An antibody Fv against an Xre/MbcA/ParS-like antitoxin protein

The starting design is an antibody Fv that sits across a largely helical face of its target, an antitoxin Xre/MbcA/ParS-like toxin-binding domain-containing protein. The structures and the effects on binding are all computed predictions, not measurements.

Target: MERKTYERFVEDLKRSATAAGKPIIDPKLFARALSMDLQALAADAHVHRVTLSRAQGTEKLQGFLRDALQVLRVATDINGDFRHALFWFRNEPISTFDYLTPEQLVSEGRTQDLVRYLQSLKAGAAG

Starting design: VH: QVQLVQSGAEVKKPGSSVKVSCKASGYSSRGFLISWVRQAPGQGLEYLGYILSFDGYANYNDKFKGRVTITADKSTSTAYMELSSLRSEDTAVYYCARSGALYPEQYFDVWGQGTMVTVSS VL: DVVMTQSPLSLPVTLGQPASISCRSSQSLVNSYGFTLLYWFQQRPGQSPRRLIYKASNRASGVPDRFSGSGSGTDFTLKISRVEAEDVGVYYCMQRRQSSITFGQGTKLEIK

A model of the two together, with the target as the first chain:
């Protein structure tokens, strides 16, 4: 149930295909889903605000969006509720990462450290 | 440390509405997640729904068929549950409880003191 | 909805003796991550519920070690190794595997 809700969310974000059929993530739909203003999204992705409408396919922006979705997928699997995972992503400071939130960690390029941490919980390993 | 403090007991007539508040303290300013549960006298626990304060998303138990509305005021760290078209079988203690963020160990770990709502003519 | 069925509904116990409460779910409570989203709560007379167990077998902070949870899939058990007077109350299992959270009917534990 919760996994199907997350999958539908991701598919809605990818409705707009680029030329040659390569999917991109719609940054405005992403911001709406996370209750982010567009300026905050641009800051997180280290792009100019106008990139979100006129150059949405840039690797810098799409890299951030893909990394954020990867973290949200793992968190949704852990919790079972996509909305709880969204709250965690935006709001939960993580002590082992200097009290940065998951959003801040992804913005700072630390996605793989965070994903590895989350996956250690999946395996049942201590901490 | 997180505490949940609810509004006082209420006596209501059938057909009216009641709005119960739940003030959270000890939360960060970034937001909160609160669930609502009720318990009729001598009965078990029944889930009503939850509120996600940062975007106002609420999830409801379908059994209430739109009679329940759950809201939040982030500026006061307060969640609200409103039940309309009250019936005598809505007489219950209404609890708020913390829904955890990611980890199951934070789910329903803190409960409010309960608010008795009595529906009688 | 996931139906949660507890037995017994009434449990008189002699002080110092063990107690065992059963909870069965109509569907598996294991999520895709492998966590079992089954909880146990205690409600003492006149008090709010208090969480005892999360993930079927993990004891919450501050809960005495005489309480233990076990089970997987659809069949779960809460055990109290030696019942004390303070253990009087109603015990509920709860699932959150589905977004529509449901509780068992409750088991009233009383001292004989």
């Amino acid at each position: 149930m919760e996994r199907k809700t997350y999958e539908r969310f991701v598919e809605d974000l990818k409705r707009s295909a680029t030329a040659a059929g390569k999917p991109i993530i719609d940054p405005k739909l992403f911001a709406r889903a996370l209750s982010m203003d567009l300026q905050a999204l641009a800051a997180d992705a280290h792009v100019h605000r106008v990139t979100l409408s006129r150059a949405q396919g840039t690797e810098k922006l799409q890299g951030f969006l893909r990394d954020a979705l990867q973290v949200l997928r793992v968190a949704t699997d852990i919790n079972g509720d996509f909305r709880h995972a969204l709250f965690w992503f935006r709001n939960e400071p993580i002590s082992t990462f200097d009290y940065l939130t998951p959003e801040q960690l992804v913005s700072e390029g630390r996605t793989q450290d965070l994903v590895r941490y989350l996956q250690s919980l999946k395996a049942g390993a201590a901490g | 440390q997180v505490q949940l403090v609810q509004s006082g007991a209420e006596v209501k007539k059938p057909g009216s509405s009641v709005k119960v508040s739940c003030k959270a303290s000890g939360y960060s300013s970034r937001g909160f997640l609160i669930s609502w549960v009720r318990q009729a006298p001598g009965q078990g626990l029944e889930y009503l729904g939850y509120i996600l304060s940062f975007d106002g998303y609420a999830n409801y138990n379908d059994k209430f068929k739109g009679r329940v509305t759950i809201t939040a005021d982030k500026s006061t760290s307060t969640a609200y549950m409103e039940l309309s078209s009250l019936r005598s079988e809505d007489t219950a203690v209404y609890y708020c409880a913390r829904s955890g963020a990611l980890y199951p160990e934070q789910y329903f770990d803190v409960w409010g003191q309960g608010t008795m709502v009595t529906v009688s003519s | 909805d996931v139906v949660m069925t507890q037995s017994p509904l009434s449990l008189p116990v002699t002080l110092g003796q063990p107690a065992s409460i059963s909870c069965r779910s109509s569907q598996s409570l294991v999520n895709s991550y492998g966590f079992t989203l089954l909880y146990w709560f205690q409600q003492r007379p006149g008090q709010s519920p208090r969480r005892l167990i999360y993930k079927a077998s993990n004891r919450a902070s501050g809960v005495p070690d005489r309480f233990s949870g076990s089970g997987s899939g659809t069949d779960f058990t809460l055990k109290i190794s030696r019942v004390e007077a303070e253990d009087v109350g109603v015990y509920y299992c709860m699932q959150r595997r589905q977004s529509s959270i449901t509780f068992g009917q409750g088991t009233k534990l009383e001292i004989k």

Numbering is sequential along each chain. Binder residues carry VH or VL, and unlabelled residues are the target's. At the centre, VH A101 and VH L102 of CDR-H3 hydrogen-bond through their backbones to N79, with the alanine against F87 and W88 and the leucine against A75, I78 and W88. On one side, CDR-H2 covers R83, H84 and F87, and VH D55 forms a salt bridge with R83. On the other, CDR-L1 lies over D77, I78, L121 and K122, while VL R96 reaches in from CDR-L3 to bond with N79.

Swapping A to Y at VH position 101 and S to D at VL position 32 puts predicted binding far below the start. The alanine tucks against F87 and W88, whereas the serine only grazes R3 and D77. The variant cannot be placed reliably, so crowding by the tyrosine is only a guess.

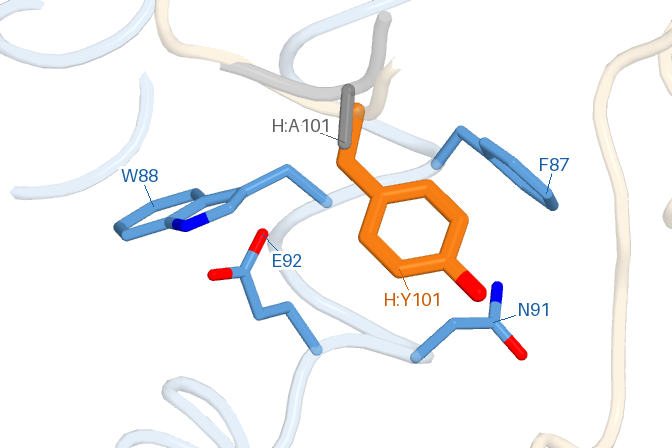
A to Y at VH position 101, with the old side chain gray, the new one orange, and target F87, W88, N91 and E92 blue. In every panel, a dashed line is a polar contact in that particular model; the discussion ignores those that don't recur across predictions.

For A to I at VH position 101 with N to K at VL position 31, the computed call is worse. Isoleucine adds branched bulk at the same central spot, and lysine replaces an amide that bonds to the backbone of D77 and I78. Either could hurt, but the pose is again uncertain.

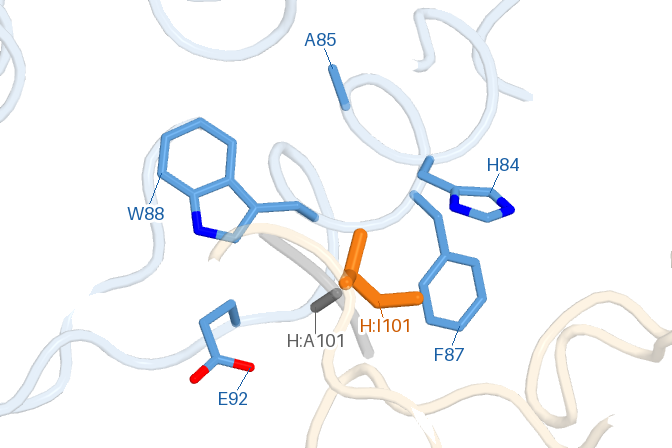
A to I at VH position 101, with target H84, F87 and W88.

Incorporating R to S at VH position 30 and F to L at VL position 35 is expected to reduce affinity. The arginine rests on N91, and the phenylalanine brushes I78 and L121. Smaller side chains may give up that packing, though there is no dependable structure to check.

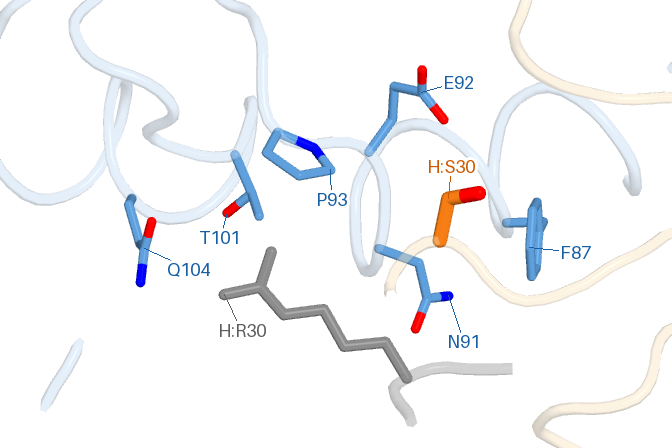
R to S at VH position 30, laid onto the earlier design's pose, with target F87, N91 and E92.

Modelling F to W at VH position 54 with N to L at VL position 31 places the design below the start. The original ring lies against S35, L86 and F87, and leucine cannot make the asparagine's side-chain hydrogen bonds. How the new residues sit is unresolved, and the start remains the working design.

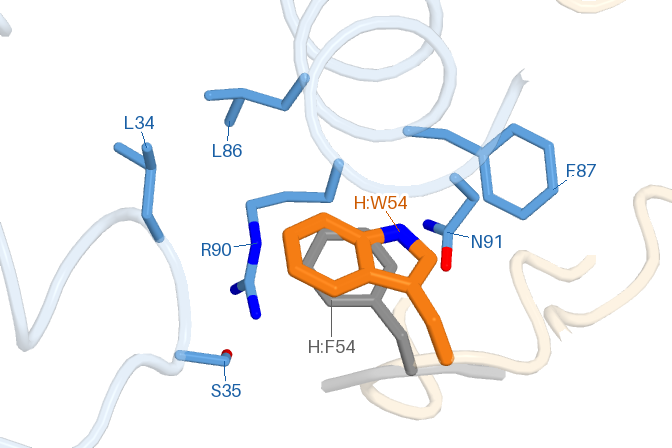
F to W at VH position 54, with target S35, L86 and F87.

For E to S at VH position 105 alone, the prediction is better, and this becomes the working design. The glutamate has no steady partner, while serine lightly touches A126 and G127 at the target's C-terminus. VH Y103 now also packs against G127, and VL Y33 gains a bond to the Q119 backbone. A small, neutral residue probably lets the tail settle beside CDR-H3.

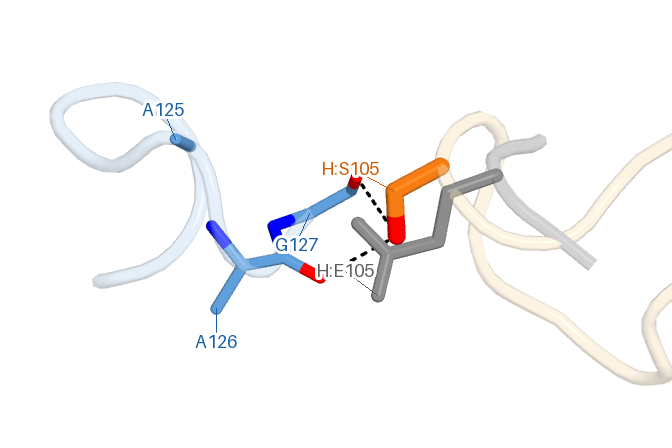
E to S at VH position 105, with target A125, A126 and G127.

Adding Y to L at VH position 103 and Q to G at VL position 98 is predicted to boost affinity, and both are kept. Leucine trades the tyrosine's bond to Y117 and its packing on L121 and G127 for light contact with I78, L121, A126 and G127. Glycine just reaches G80, where glutamine holds no lasting contact. These contacts do not readily explain the gain.

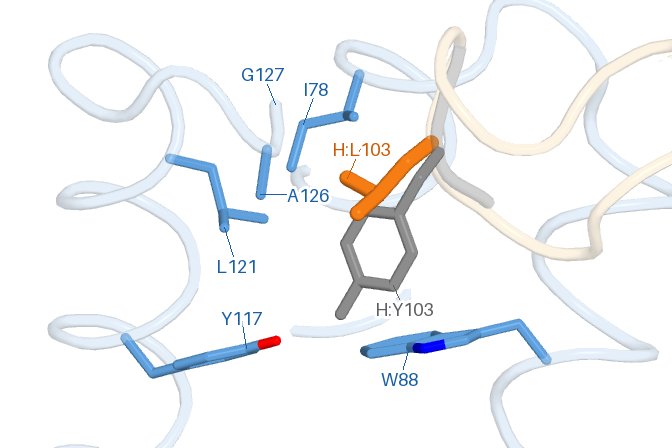
Y to L at VH position 103, with target I78, Y117, L121 and G127.

Modelling S to D at VL position 32, now alone, places it about level with the working design, which keeps its serine. That serine here bonds to both R3 and D77. Aspartate makes a salt bridge with R3 but brings like charge close to D77, and the two effects plausibly cancel. This points to the tyrosine at VH 101 as the trouble in the first design, although the background differs.

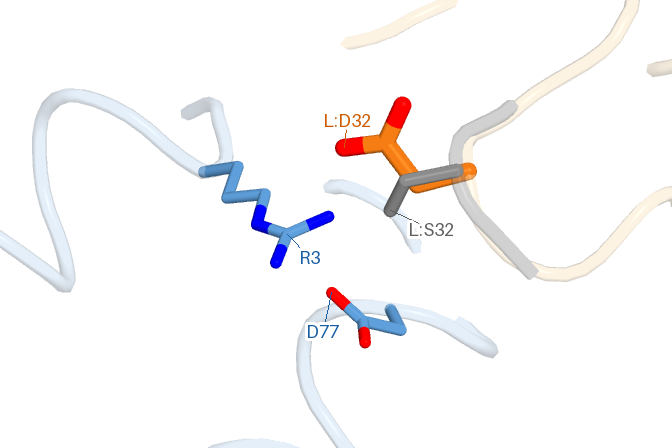
S to D at VL position 32, with target R3 and D77.

For F to Y at VH position 54 with N to D at VL position 31, the computed call is far worse. Tyrosine keeps the packing on S35 and F87. Aspartate loses the bonds to the D77 and I78 backbone, and VL S32 also lets go of D77. New contact between VH Y107 and H84 does not compensate. The aspartate is the likelier cause, since a carboxylate cannot donate hydrogen bonds to backbone carbonyls and may repel D77.

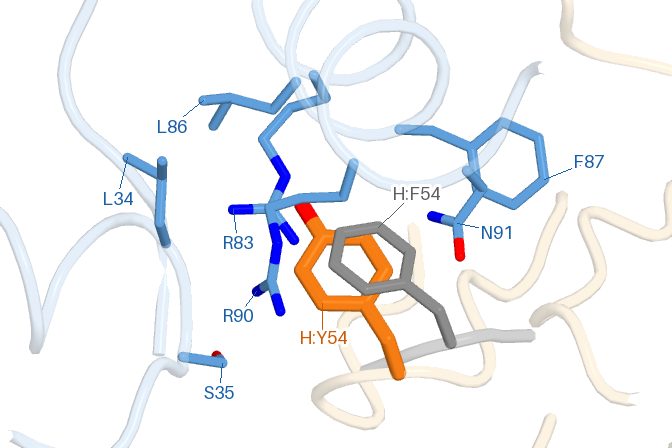
F to Y at VH position 54, with target S35, F87 and N91.

Introducing S to T at VH position 28 and Y to F at VL position 33 is expected to raise affinity, and both join the working design. Neither residue at VH 28 engages the target steadily. Phenylalanine loses the tyrosine's bond to the L118 backbone, but keeps D77, I78 and K122 and adds packing against Q119 and L121. That broader fit may account for the gain, which comes even as VH D55 loses its salt bridge to R83.

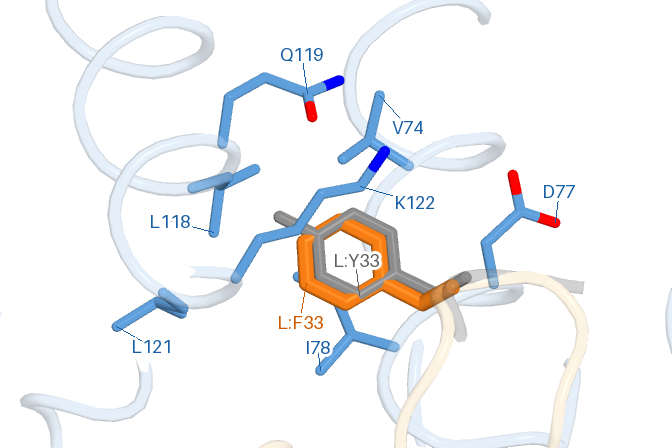
Y to F at VL position 33, with target D77, I78, L118, Q119, L121 and K122.

Swapping R to L at VH position 30 and R to H at VL position 97 leaves predicted binding about level with the working design, so neither is kept. Leucine still rests on N91 and adds a backbone-to-backbone bond there. Histidine exchanges glancing contact with N79 and G80 for an equally faint one with E2. The VH D55 salt bridge returns, with no net benefit.

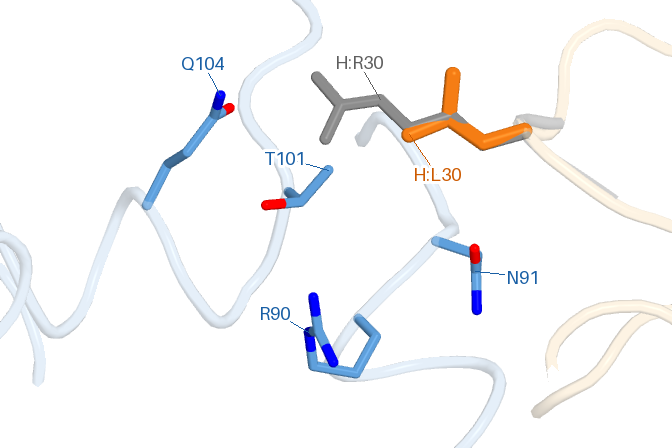
R to L at VH position 30, with target R90, N91, T101 and Q104.

For D to A at VH position 55 with S to R at VH position 105, the prediction is worse. Alanine, like aspartate, only skims S35. Arginine retains the serine's backbone bond to G127, packs against that residue and bonds to the A126 backbone, while VH Q106 and VH Y107 gain hydrogen bonds too. The contacts leave the drop unexplained.

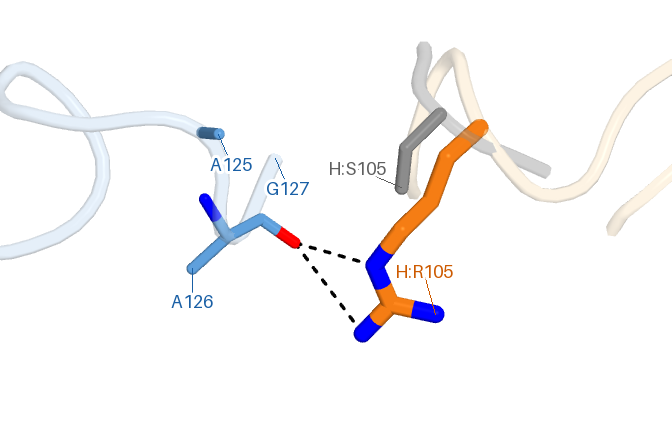
S to R at VH position 105, with target A125, A126 and G127.

Incorporating Y to Q at VH position 57 and G to L at VH position 100 is predicted to lower affinity. The tyrosine's packing on R83 gives way to a bond from the glutamine backbone, and leucine loses the glycine's light touch on N79 and H84. Other CDR-H2 residues pick up R83 and L86. The cost may lie in removing a ring from beside an arginine, or in restricting the CDR-H3 backbone.

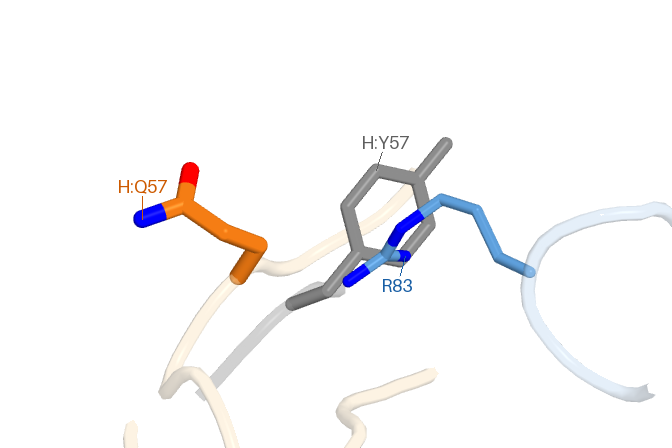
Y to Q at VH position 57, with target R83.

Modelling D to L at VH position 55 with S to Q at VL position 32 places the pair below the working design. Leucine finds hydrophobic partners in L34 and L86, and VH gains contacts elsewhere with N79, R90 and N91. Glutamine, however, loses the serine's bond to D77, which may matter more than the added packing.

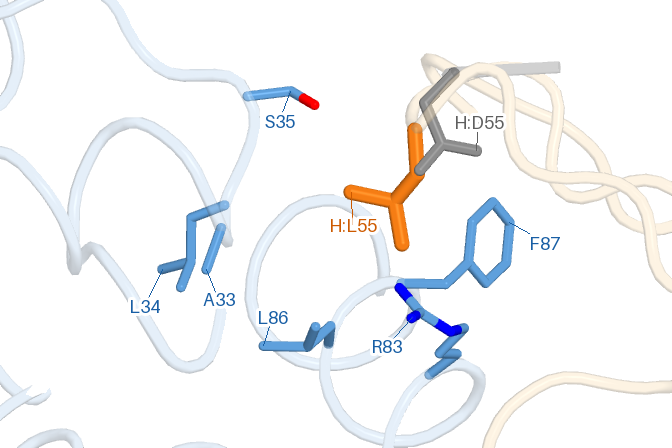
D to L at VH position 55, with target L34, S35, R83 and L86.

For F to Y at VH position 54 with R to W at VL position 96, the computed call is far worse. Tyrosine preserves the ring's contacts, here F87 and N91. Tryptophan merely leans on H84, where arginine bonds to both H84 and N79. VH L102 also loses its bond to N79, and VH R30 leaves N91. The broken network around N79 is the probable cause, though the tyrosine is never tested alone.

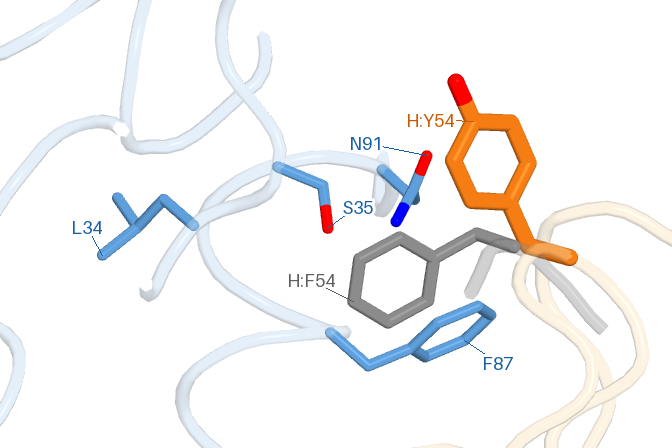
F to Y at VH position 54, with target L34, S35, F87 and N91.

The best design overall carries VH T28, VH L103, VH S105, VL F33 and VL G98. It is predicted to bind far better than the start, and its interface is modelled with confidence.

Final design: VH: QVQLVQSGAEVKKPGSSVKVSCKASGYTSRGFLISWVRQAPGQGLEYLGYILSFDGYANYNDKFKGRVTITADKSTSTAYMELSSLRSEDTAVYYCARSGALLPSQYFDVWGQGTMVTVSS VL: DVVMTQSPLSLPVTLGQPASISCRSSQSLVNSFGFTLLYWFQQRPGQSPRRLIYKASNRASGVPDRFSGSGSGTDFTLKISRVEAEDVGVYYCMQRRGSSITFGQGTKLEIK

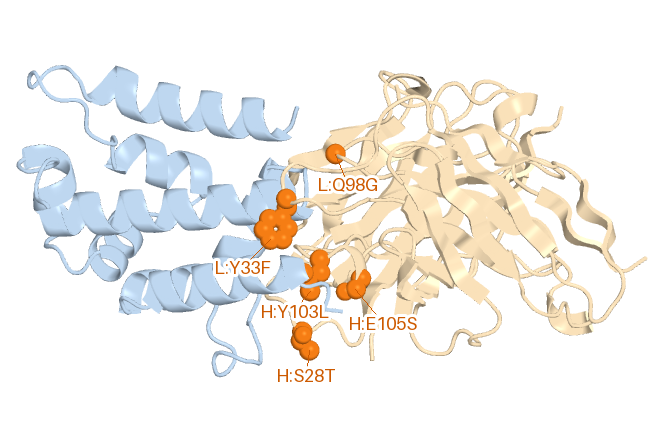
The whole final complex, with the target pale blue, the binder pale orange and the side chains that differ from the start as orange spheres.

Against this target, the predictions favor a binder that hydrogen-bonds to the stretch from D77 to N79 and surrounds it with nonpolar packing. The bonds come from an amide at VL 31, a small hydroxyl at VL 32, arginine at VL 96 and the backbone of VH 101 and VH 102. The packing comes from alanine at VH 101 and leucine at VH 102 against W88, aromatic rings at VH 54 and VH 57 against F87 and R83, and phenylalanine at VL 33 against I78 and L121. Beside the target's tail, the favored residues are leucine at VH 103 and a small, neutral serine at VH 105.

Most swaps come in pairs, so individual blame is inferred. Still, the predictions argue against bulk at VH 100 or VH 101 and against replacing the donors at VL 31 or VL 96. The salt bridge to R83 appears dispensable, and extra contacts at the rim do not seem to repay hydrogen bonds lost at the centre.